Side-chain substitutions in a minibinder against a DUF177 domain-containing protein

The binder covers a broad surface of a DUF177 domain-containing protein from a candidate division KSB1 bacterium, spanning a partly hydrophobic helix, neighbouring loops with acidic and aromatic residues, a cysteine-rich loop and the C-terminal region. All structures, and all verdicts on whether binding rises, falls or holds, come from computation rather than measurement.

Target sequence: MLTFQAILEDVAVVKLNFAAIKEGHSCLELDVASVDIDLAEFIEFAYPVHIVHHLDKVSNEIYVKTTLSTSVNLECDVCLDSYKLDLRETIDTILTKDSELVDRGEEEVYLISDSTTEIDITDSIRQSLLLAIPYKKICRENCKGLCPICGVNFNHEQCTCANEKTDSRWEALKNITFENK

Starting binder, with 94 residues and three helices: QKFLKSAERKYNKLMRLIEYIILLIASFPPNSEEERIEAAKFYLKFLKLAKKLKKSGFKNLSEAIEEIFKLQMEYNKFRKKYYKERREARKKKQ

Computed backbone of the complex, before any changes:
């Protein structure tokens, strides 16, 4: 159980500082701890997040392509084994002085002024990493699954319950596909 | 135009996650009435999350993501307990 102190502490923030960015292309690179972006405790984000910002400053706008790389510990939907998944994700962000573009309510578009030197991207990073986790969490391509009768994990052992047969229900789950990633 | 597709894509991913979990629950082979009832409770909870997502009843996308993942973790914990009990029961039968 989390301590009361952990609940009350200020959430660390990750900021994109663009004060010194010149016209044209720039690149910023850093590592942050998973605790600094308040990743959900339900998914084990035990690894640093590597962040690379590619910025393109053109007049009143800055276009930012942010690449995120990290790993996460997951539980297999089929056999319940723990496994590690490497995540790589990209966020496209626009920093603009144009209030009409911001007023359209689009995500990842930030209003800036001549005095703005940084923006808080913590929530954007957190959302992107959580959404990068595949909805089908399977430890390996040919996961053998669990015995529906006795619960042994067929990736590690065998049982005698299978005198009968194949449980086709888990095969159907492996074949479920949705369009978009 | 691009941003509209991005927001729609994010919500579609969450709906697919919920639909997939519902199918996992529906494929659950209960060994007892108690197990069937507990699985049905999870099924109903995920249906409520789907309704809440469709009504935009979350403050933001992060809240929706976190509630769905939290419930999924609880369901996996239930599955681990259930299969562990089956393994233990089989050992005693021997």
């Amino acid at each position: 159980m989390l301590t009361f102190q952990a609940i009350l502490e200020d959430v660390a923030v990750v900021k994109l500082n663009f004060a010194a960015i010149k016209e044209g292309h720039s690149c910023l690179e850093l590592d942050v701890a998973s605790v600094d972006i308040d990743l959900a405790e339900f998914i084990e984000f035990a690894y640093p997040v590597h962040i690379v910002h590619h910025l393109d400053k053109v007049s009143n706008e800055i276009y930012v392509k942010t690449t995120l790389s990290t790993s996460v510990n997951l539980e297999c939907d089929v056999c319940l084994d723990s496994y590690k998944l490497d995540l790589r994700e990209t966020i496209d962000t626009i920093l603009t002085k144009d209030s009409e573009l911001v007023d359209r309510g689009e995500e990842e578009v930030y209003l800036i002024s001549d005095s703005t030197t940084e923006i808080d991207i913590t929530d954007s990073i957190r959302q992107s990493l959580l959404l990068a986790i595949p909805y089908k969490k399977i430890c390996r391509e040919n996961c053998k699954g669990l015995c529906p009768i006795c619960g042994v994990n067929f990736n590690h052992e065998q049982c005698t319950c299978a005198n009968e047969k194949t449980d086709s229900r888990w095969e159907a789950l492996k074949n479920i596909t949705f369009e978009n990633k | 135009q691009k941003f509209l597709k991005s927001a729609e894509r994010k919500y579609n991913k969450l709906m697919r996650l919920i639909e997939y979990i519902i199918l996992l629950i529906a494929s659950f082979p209960p060994n007892s009435e108690e197990e069937r009832i507990e699985a049905a409770k999870f099924y109903l909870k995920f249906l409520k999350l789907a309704k809440k997502l469709k009504k935009s009843g979350f403050k933001n996308l992060s809240e929706a993501i976190e509630e769905i993942f939290k419930l999924q973790m609880e369901y996996n914990k239930f599955r681990k307990k259930y299969y562990k009990e089956r393994r233990e029961a089989r050992k005693k039968k021997q």

Each step is compared with the parent, the best design up to that point. Substitutions are always in the binder.

Step 1 combines Ala7→Leu, Lys10→Phe and Leu24→Glu, and ranks lower. In helix 1, Phe10 still lies against target Leu131 but cannot keep the lysine's salt bridge to target Glu107. Glu24 loses most of the leucine's contact with target Asp77, plausibly through charge repulsion, while position 7 stays out of contact. The binder also shifts, and the cause is not isolated.

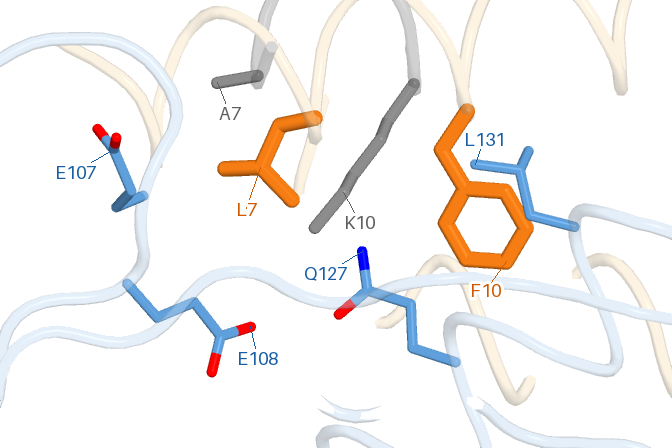
Lys10→Phe and Ala7→Leu with target Glu107, Gln127 and Leu131, showing old side chains in gray, new ones in orange and target residues in blue. In every panel, a dashed line is a polar contact in that particular model; the discussion ignores those that don't recur across predictions.

Step 2, Arg16→Gln, leaves the ranking about level. This helix 1 residue trades contact with target Phe178 and Asn180 for contact with target Tyr135, apparently an even exchange. The parent is kept.

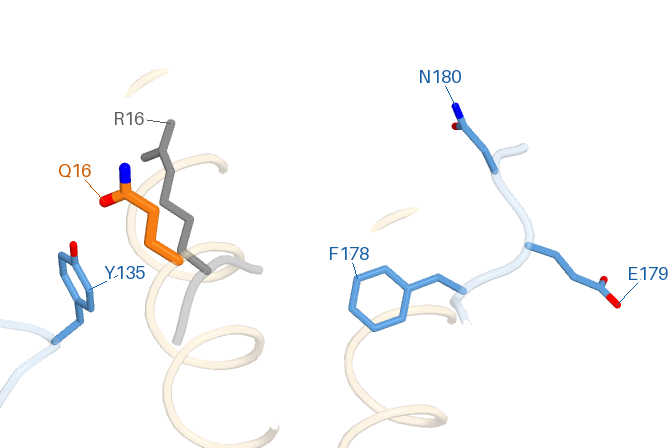
Arg16→Gln with target Tyr135, Phe178 and Asn180.

Step 3 joins Arg16→Gln with Ala26→Leu and Ser27→Lys, and is predicted to boost binding. Where alanine made no lasting contact, Leu26 rests against target Leu173, Lys174 and Thr177 and forms a backbone hydrogen bond with target Trp170. Gln16 hydrogen-bonds to target Tyr135, while Lys27 gives up the serine's contact with target Leu173. The binder shifts, bringing its Ile25 and Pro30 onto the same tryptophan. Since Gln16 alone was neutral, added hydrophobic packing at the end of helix 1 is a likely explanation, although Leu26 is not tested separately. This design becomes the parent.

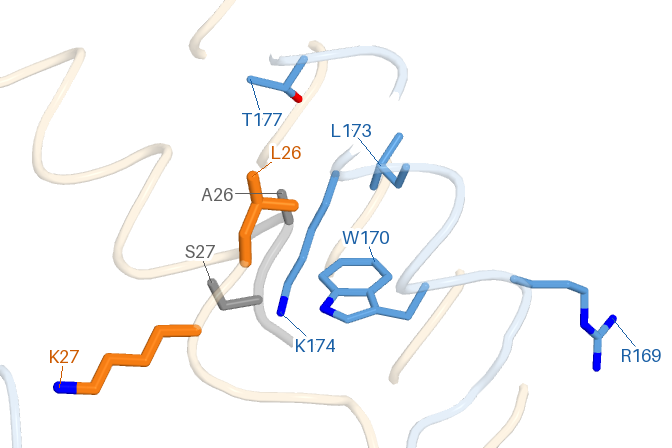
Ala26→Leu and Ser27→Lys with target Trp170, Leu173, Lys174 and Thr177.

Step 4 introduces Lys10→Tyr, Leu61→Pro and Phe69→His, and ranks far lower. Tyr10 forfeits the salt bridge to target Glu107. In helix 3, the more polar His69 loses the phenylalanine's packing against target Leu130, and Pro61, which makes no contact, may disturb the helical backbone. Any of these could contribute.

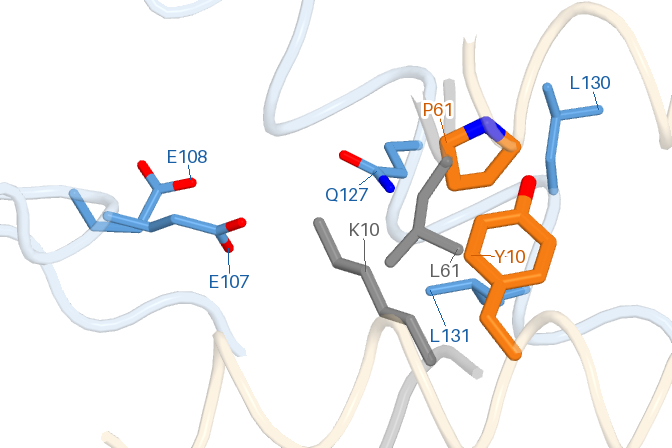
Lys10→Tyr and Leu61→Pro with target Glu107, Gln127, Leu130 and Leu131.

Step 5, with Tyr20→Arg, Ile22→Tyr and Arg90→Val, is inferior by the score. Arg20 replaces the tyrosine's hydrogen bond and packing at target Asp77 with a salt bridge, and Tyr22 makes fuller contact with target Thr177. Near the end of helix 3, Val90 keeps target Cys150 but loses Val152 and the salt bridge to Glu157. The new contacts apparently do not offset the combined cost.

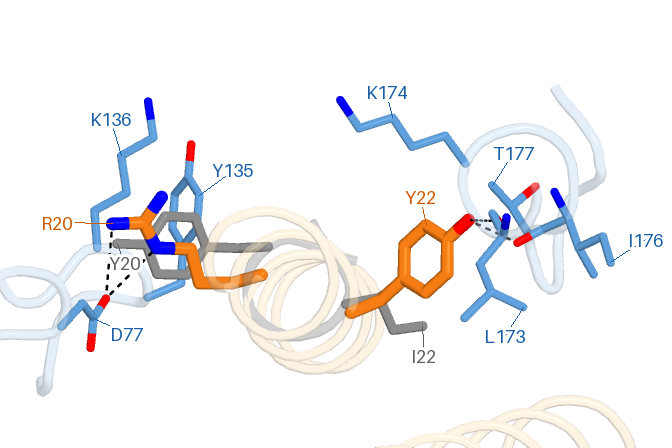
Tyr20→Arg and Ile22→Tyr with target Asp77, Tyr135, Lys136 and Thr177.

In step 6, Lys10→Arg, Lys70→Phe and Asn76→Lys together leave predicted binding essentially unchanged. Arg10 preserves the pairing with target Glu107. Phe70 loses the lysine's salt bridge to target Glu41 and only grazes target Phe42, whereas Lys76 gains a salt bridge to target Asp77. Loss and gain along helix 3 may cancel.

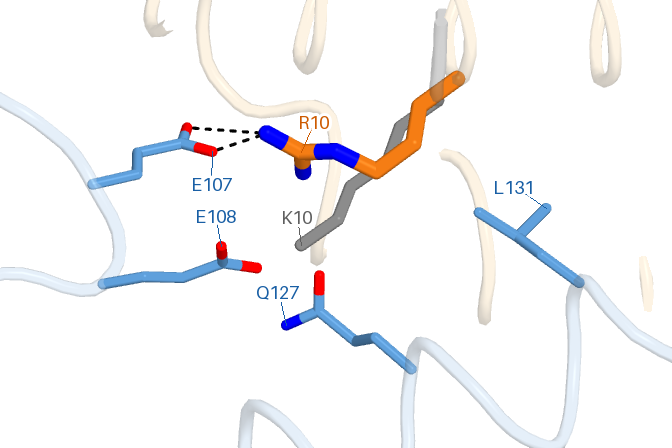
Lys10→Arg with target Glu107 and Leu131.

Step 7 makes Leu61→Lys, Arg79→Glu and Arg90→Thr, and is expected to give a weaker binder. Lys61 gains a salt bridge to target Glu107. However, Glu79 loses the arginine's hydrogen bond to the backbone of target Asp77 and most of its contact with target Leu80, and Thr90 retains only target Cys150. The binder shifts as well. An acid at position 79 probably suits its acidic surroundings poorly, but is not tested alone.

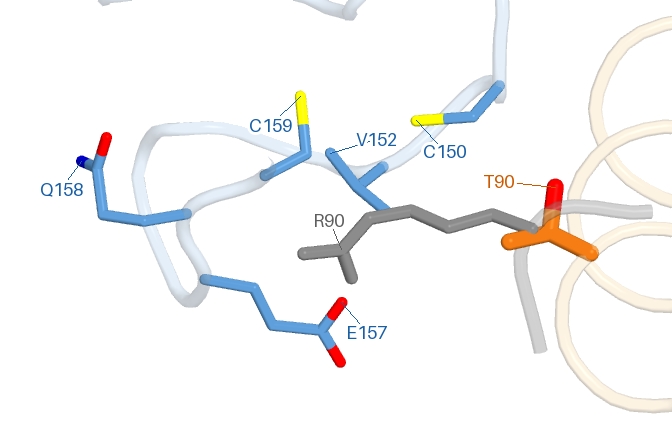
Arg90→Thr with target Cys150, Val152 and Glu157.

Step 8, comprising Leu4→Tyr, Pro29→Val and Lys70→Arg, is predicted to diminish binding. Position 4 makes no persistent contact either way, and loop position 29 remains marginal. Arg70 keeps the positive charge, yet loses the salt bridge to target Glu41 and the close fit to target Phe42. Binder Leu26 also leaves target Leu173, perhaps because removing the proline loosens the nearby loop.

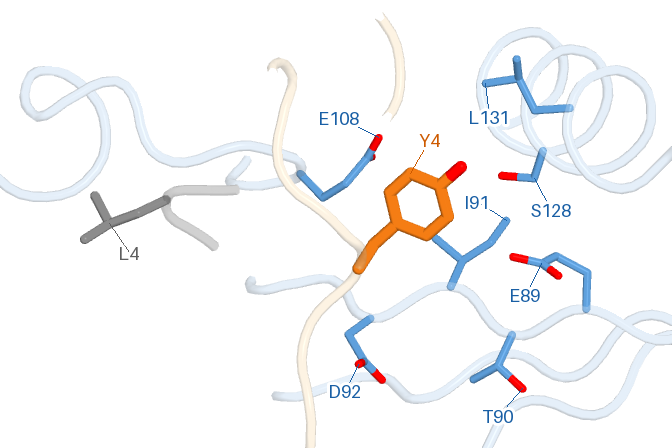
Leu4→Tyr with target Asp92, Glu108 and Leu131, the old binder overlaid on the new pose.

Step 9, Leu61→Ile, ranks about the same as the parent. Leucine only brushes target Glu107 and isoleucine makes no stable contact, consistent with a peripheral position.

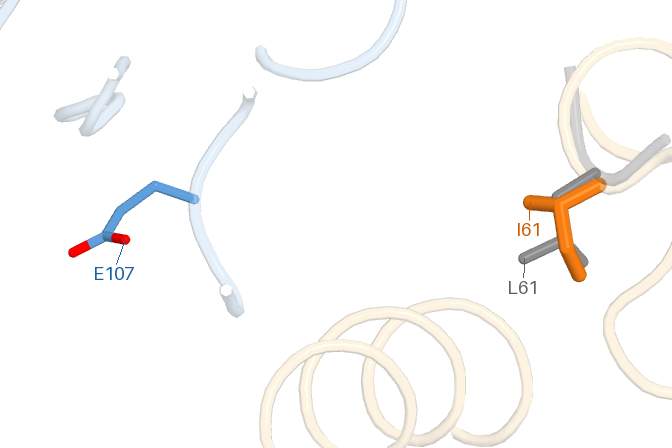
Leu61→Ile with target Glu107.

Step 10 tests Lys10→Tyr alone, and the design ranks lower. The salt bridge to target Glu107 disappears, the ring scarcely reaches target Leu131, and binder Leu14 loses that leucine too. A flexible, positive side chain seems to fit better between these acidic and hydrophobic residues. This substitution may account for part of the drop in step 4.

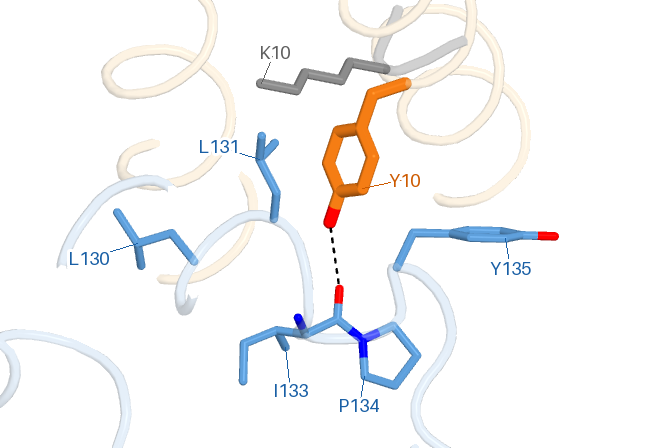
Lys10→Tyr with target Leu130, Leu131 and Ile133, the old binder overlaid on the new pose.

Step 11 brings together Lys10→Phe, Leu17→Arg and Leu61→Glu, with no appreciable change in rank. Phe10 lacks the salt bridge but lies against target Gln127 and Leu131, and Glu61 makes no contact. Arg17 keeps the leucine's contact with target Tyr135 and adds a hydrogen bond to its backbone and a salt bridge to target Asp77, though it approaches the like-charged target Lys137. In this shifted pose, new contacts may compensate for the missing lysine.

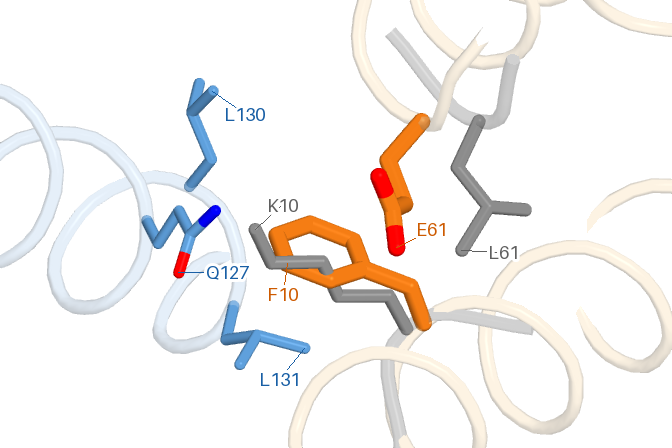
Lys10→Phe and Leu61→Glu with target Gln127, Leu130 and Leu131, the old binder overlaid on the new pose.

Step 12 applies Tyr43→Gly, Leu61→Ser and Glu66→Met, and is comparable to the parent by the score. Gly43 removes the tyrosine's contacts from helix 2 to target Leu173 and Thr177, while Ser61 stays peripheral. Met66 lies against target Phe42 and Arg126 without the glutamate's salt bridge or hydrogen bond. The binder shifts, and the contacts do not explain why these losses cost so little.

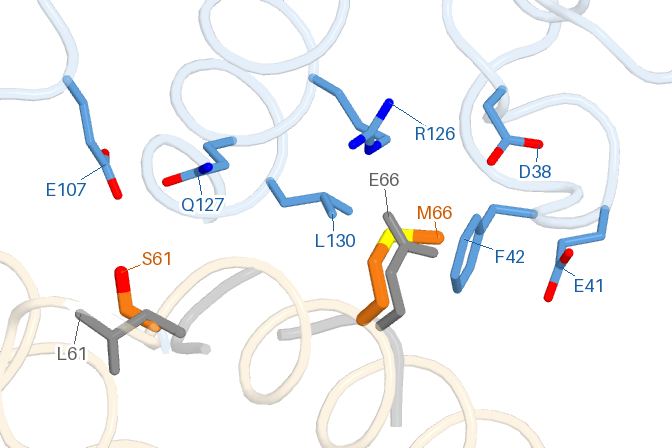
Glu66→Met and Leu61→Ser with target Phe42, Glu107, Arg126 and Gln127.

Step 13, Arg90→Lys, is predicted to preserve binding. Lysine keeps target Cys150 but loses Val152 and the salt bridge to Glu157. Valine and threonine lost the same contacts, so that loss alone is unlikely to explain steps 5 and 7.

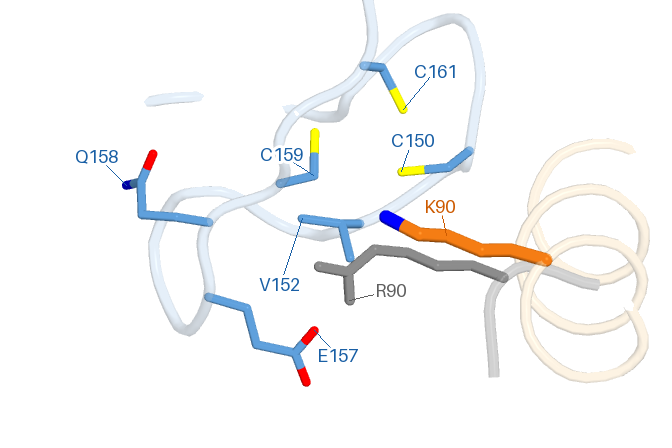
Arg90→Lys with target Cys150, Val152 and Glu157.

In step 14, Ser6→Lys, Gln16→Glu and Gln72→Val leave the ranking much as it was. Lys6 makes slight contact with target Glu108. Glu16 stays against target Tyr135 without the hydrogen bond, and Val72 loses the hydrogen bond to target Lys137. Neither bond appears essential, although a new salt bridge from binder Lys80 to target Glu44 may compensate.

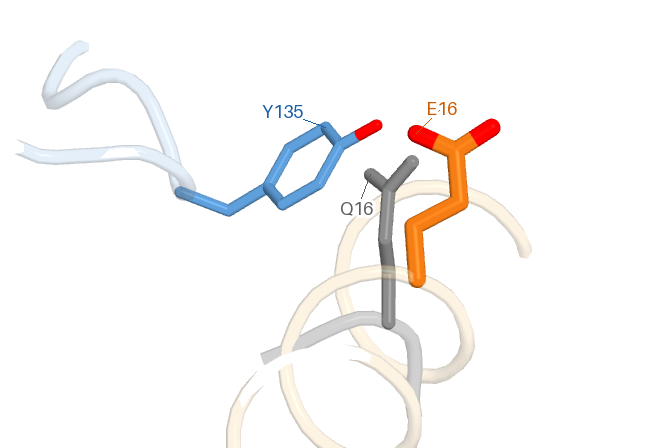
Gln16→Glu with target Tyr135.

Step 15 combines Gln16→Ala, Leu17→Phe and Ile65→Pro, and a weaker binder is expected. Ala16 largely loses target Tyr135, which Phe17 contacts as leucine did. Pro65 abandons the isoleucine's packing against target Gln127 and Leu131, and the salt bridge from binder Lys10 is also lost. A proline within helix 3 is a plausible cause, though not an isolated one.

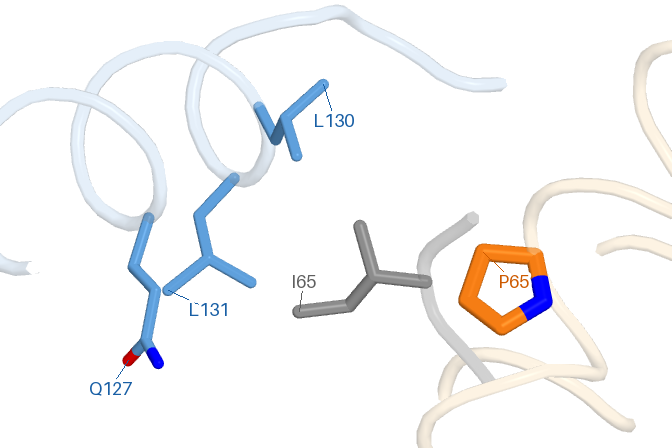
Ile65→Pro with target Gln127, Leu130 and Leu131.

Step 16, Arg36→Trp, has little effect on predicted binding. This helix 2 residue contacts target Arg169 and Trp170 in both forms. Tryptophan removes a salt bridge to target Asp167 but also the like-charge encounter with target Arg169, and the two effects may balance.

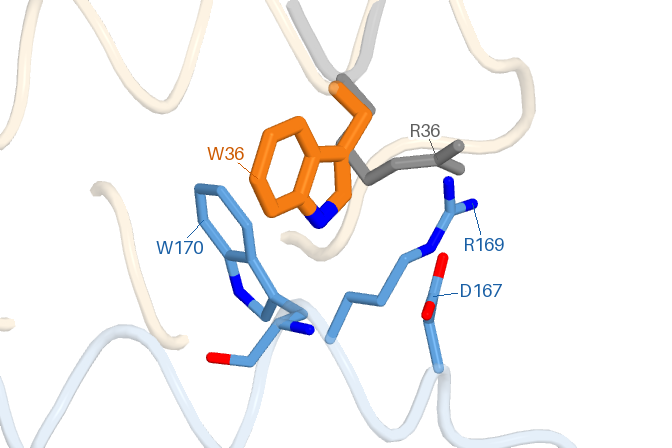
Arg36→Trp with target Asp167, Arg169 and Trp170.

Step 17, Glu66→Tyr, is superior by the score. Glutamate touched target Phe42, formed a salt bridge with Arg126 and hydrogen-bonded to Gln127. Tyrosine packs against all of these and target Leu130, and hydrogen-bonds to target Asp123. A broad ring with a polar tip seems to fill this mixed site better than glutamate, or than the methionine of step 12. The substitution is retained.

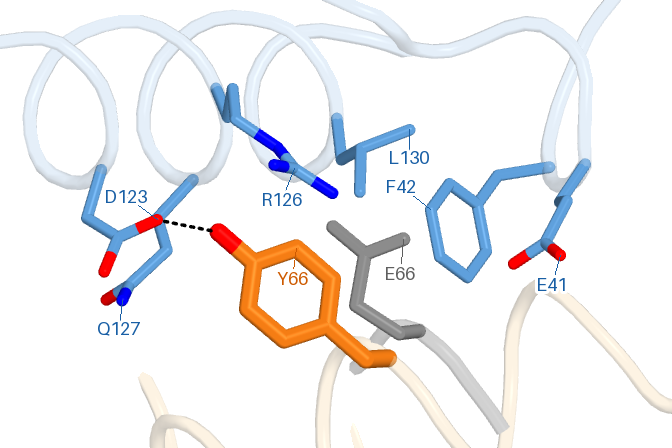
Glu66→Tyr with target Phe42, Asp123, Arg126, Gln127 and Leu130.

The best design overall carries Arg16→Gln, Ala26→Leu, Ser27→Lys and Glu66→Tyr. It ranks far above the starting binder, and its interface is predicted with confidence.

Final sequence: QKFLKSAERKYNKLMQLIEYIILLILKFPPNSEEERIEAAKFYLKFLKLAKKLKKSGFKNLSEAIYEIFKLQMEYNKFRKKYYKERREARKKKQ

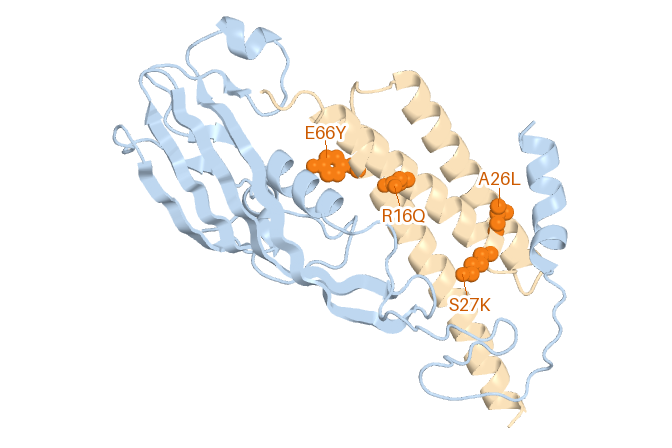
The final complex, with the target in pale blue, the binder in pale orange and side chains that differ from the start as orange spheres.

The predictions favor a binder whose helix 3 presents Ile65, Tyr66 and Phe69 to the patch around target Phe42, Leu130 and Leu131, with tyrosine at 66 the only gain shown by a single substitution. On helix 1, they favor lysine, or probably arginine, at 10 beside target Glu107, while Leu14, Leu17, Tyr20 and Leu24 cover target Leu131, Tyr135 and Asp77. Binder Arg79 and Lys80 face the acidic region at target Glu75 and Asp77, and Tyr83, Arg86, Arg87 and a long basic residue at 90 hold the cysteine-rich loop. Leu26 accompanied a gain, but its contacts are absent from the final model, so its role is less certain.

Position 61 tolerates several side chains, and 16 and 36 allow some variation. The predictions disfavor tyrosine at 10. On the weaker evidence of combined substitutions, they also argue against proline at 61 or 65, histidine at 69, and acids at 24 or 79 near target Asp77.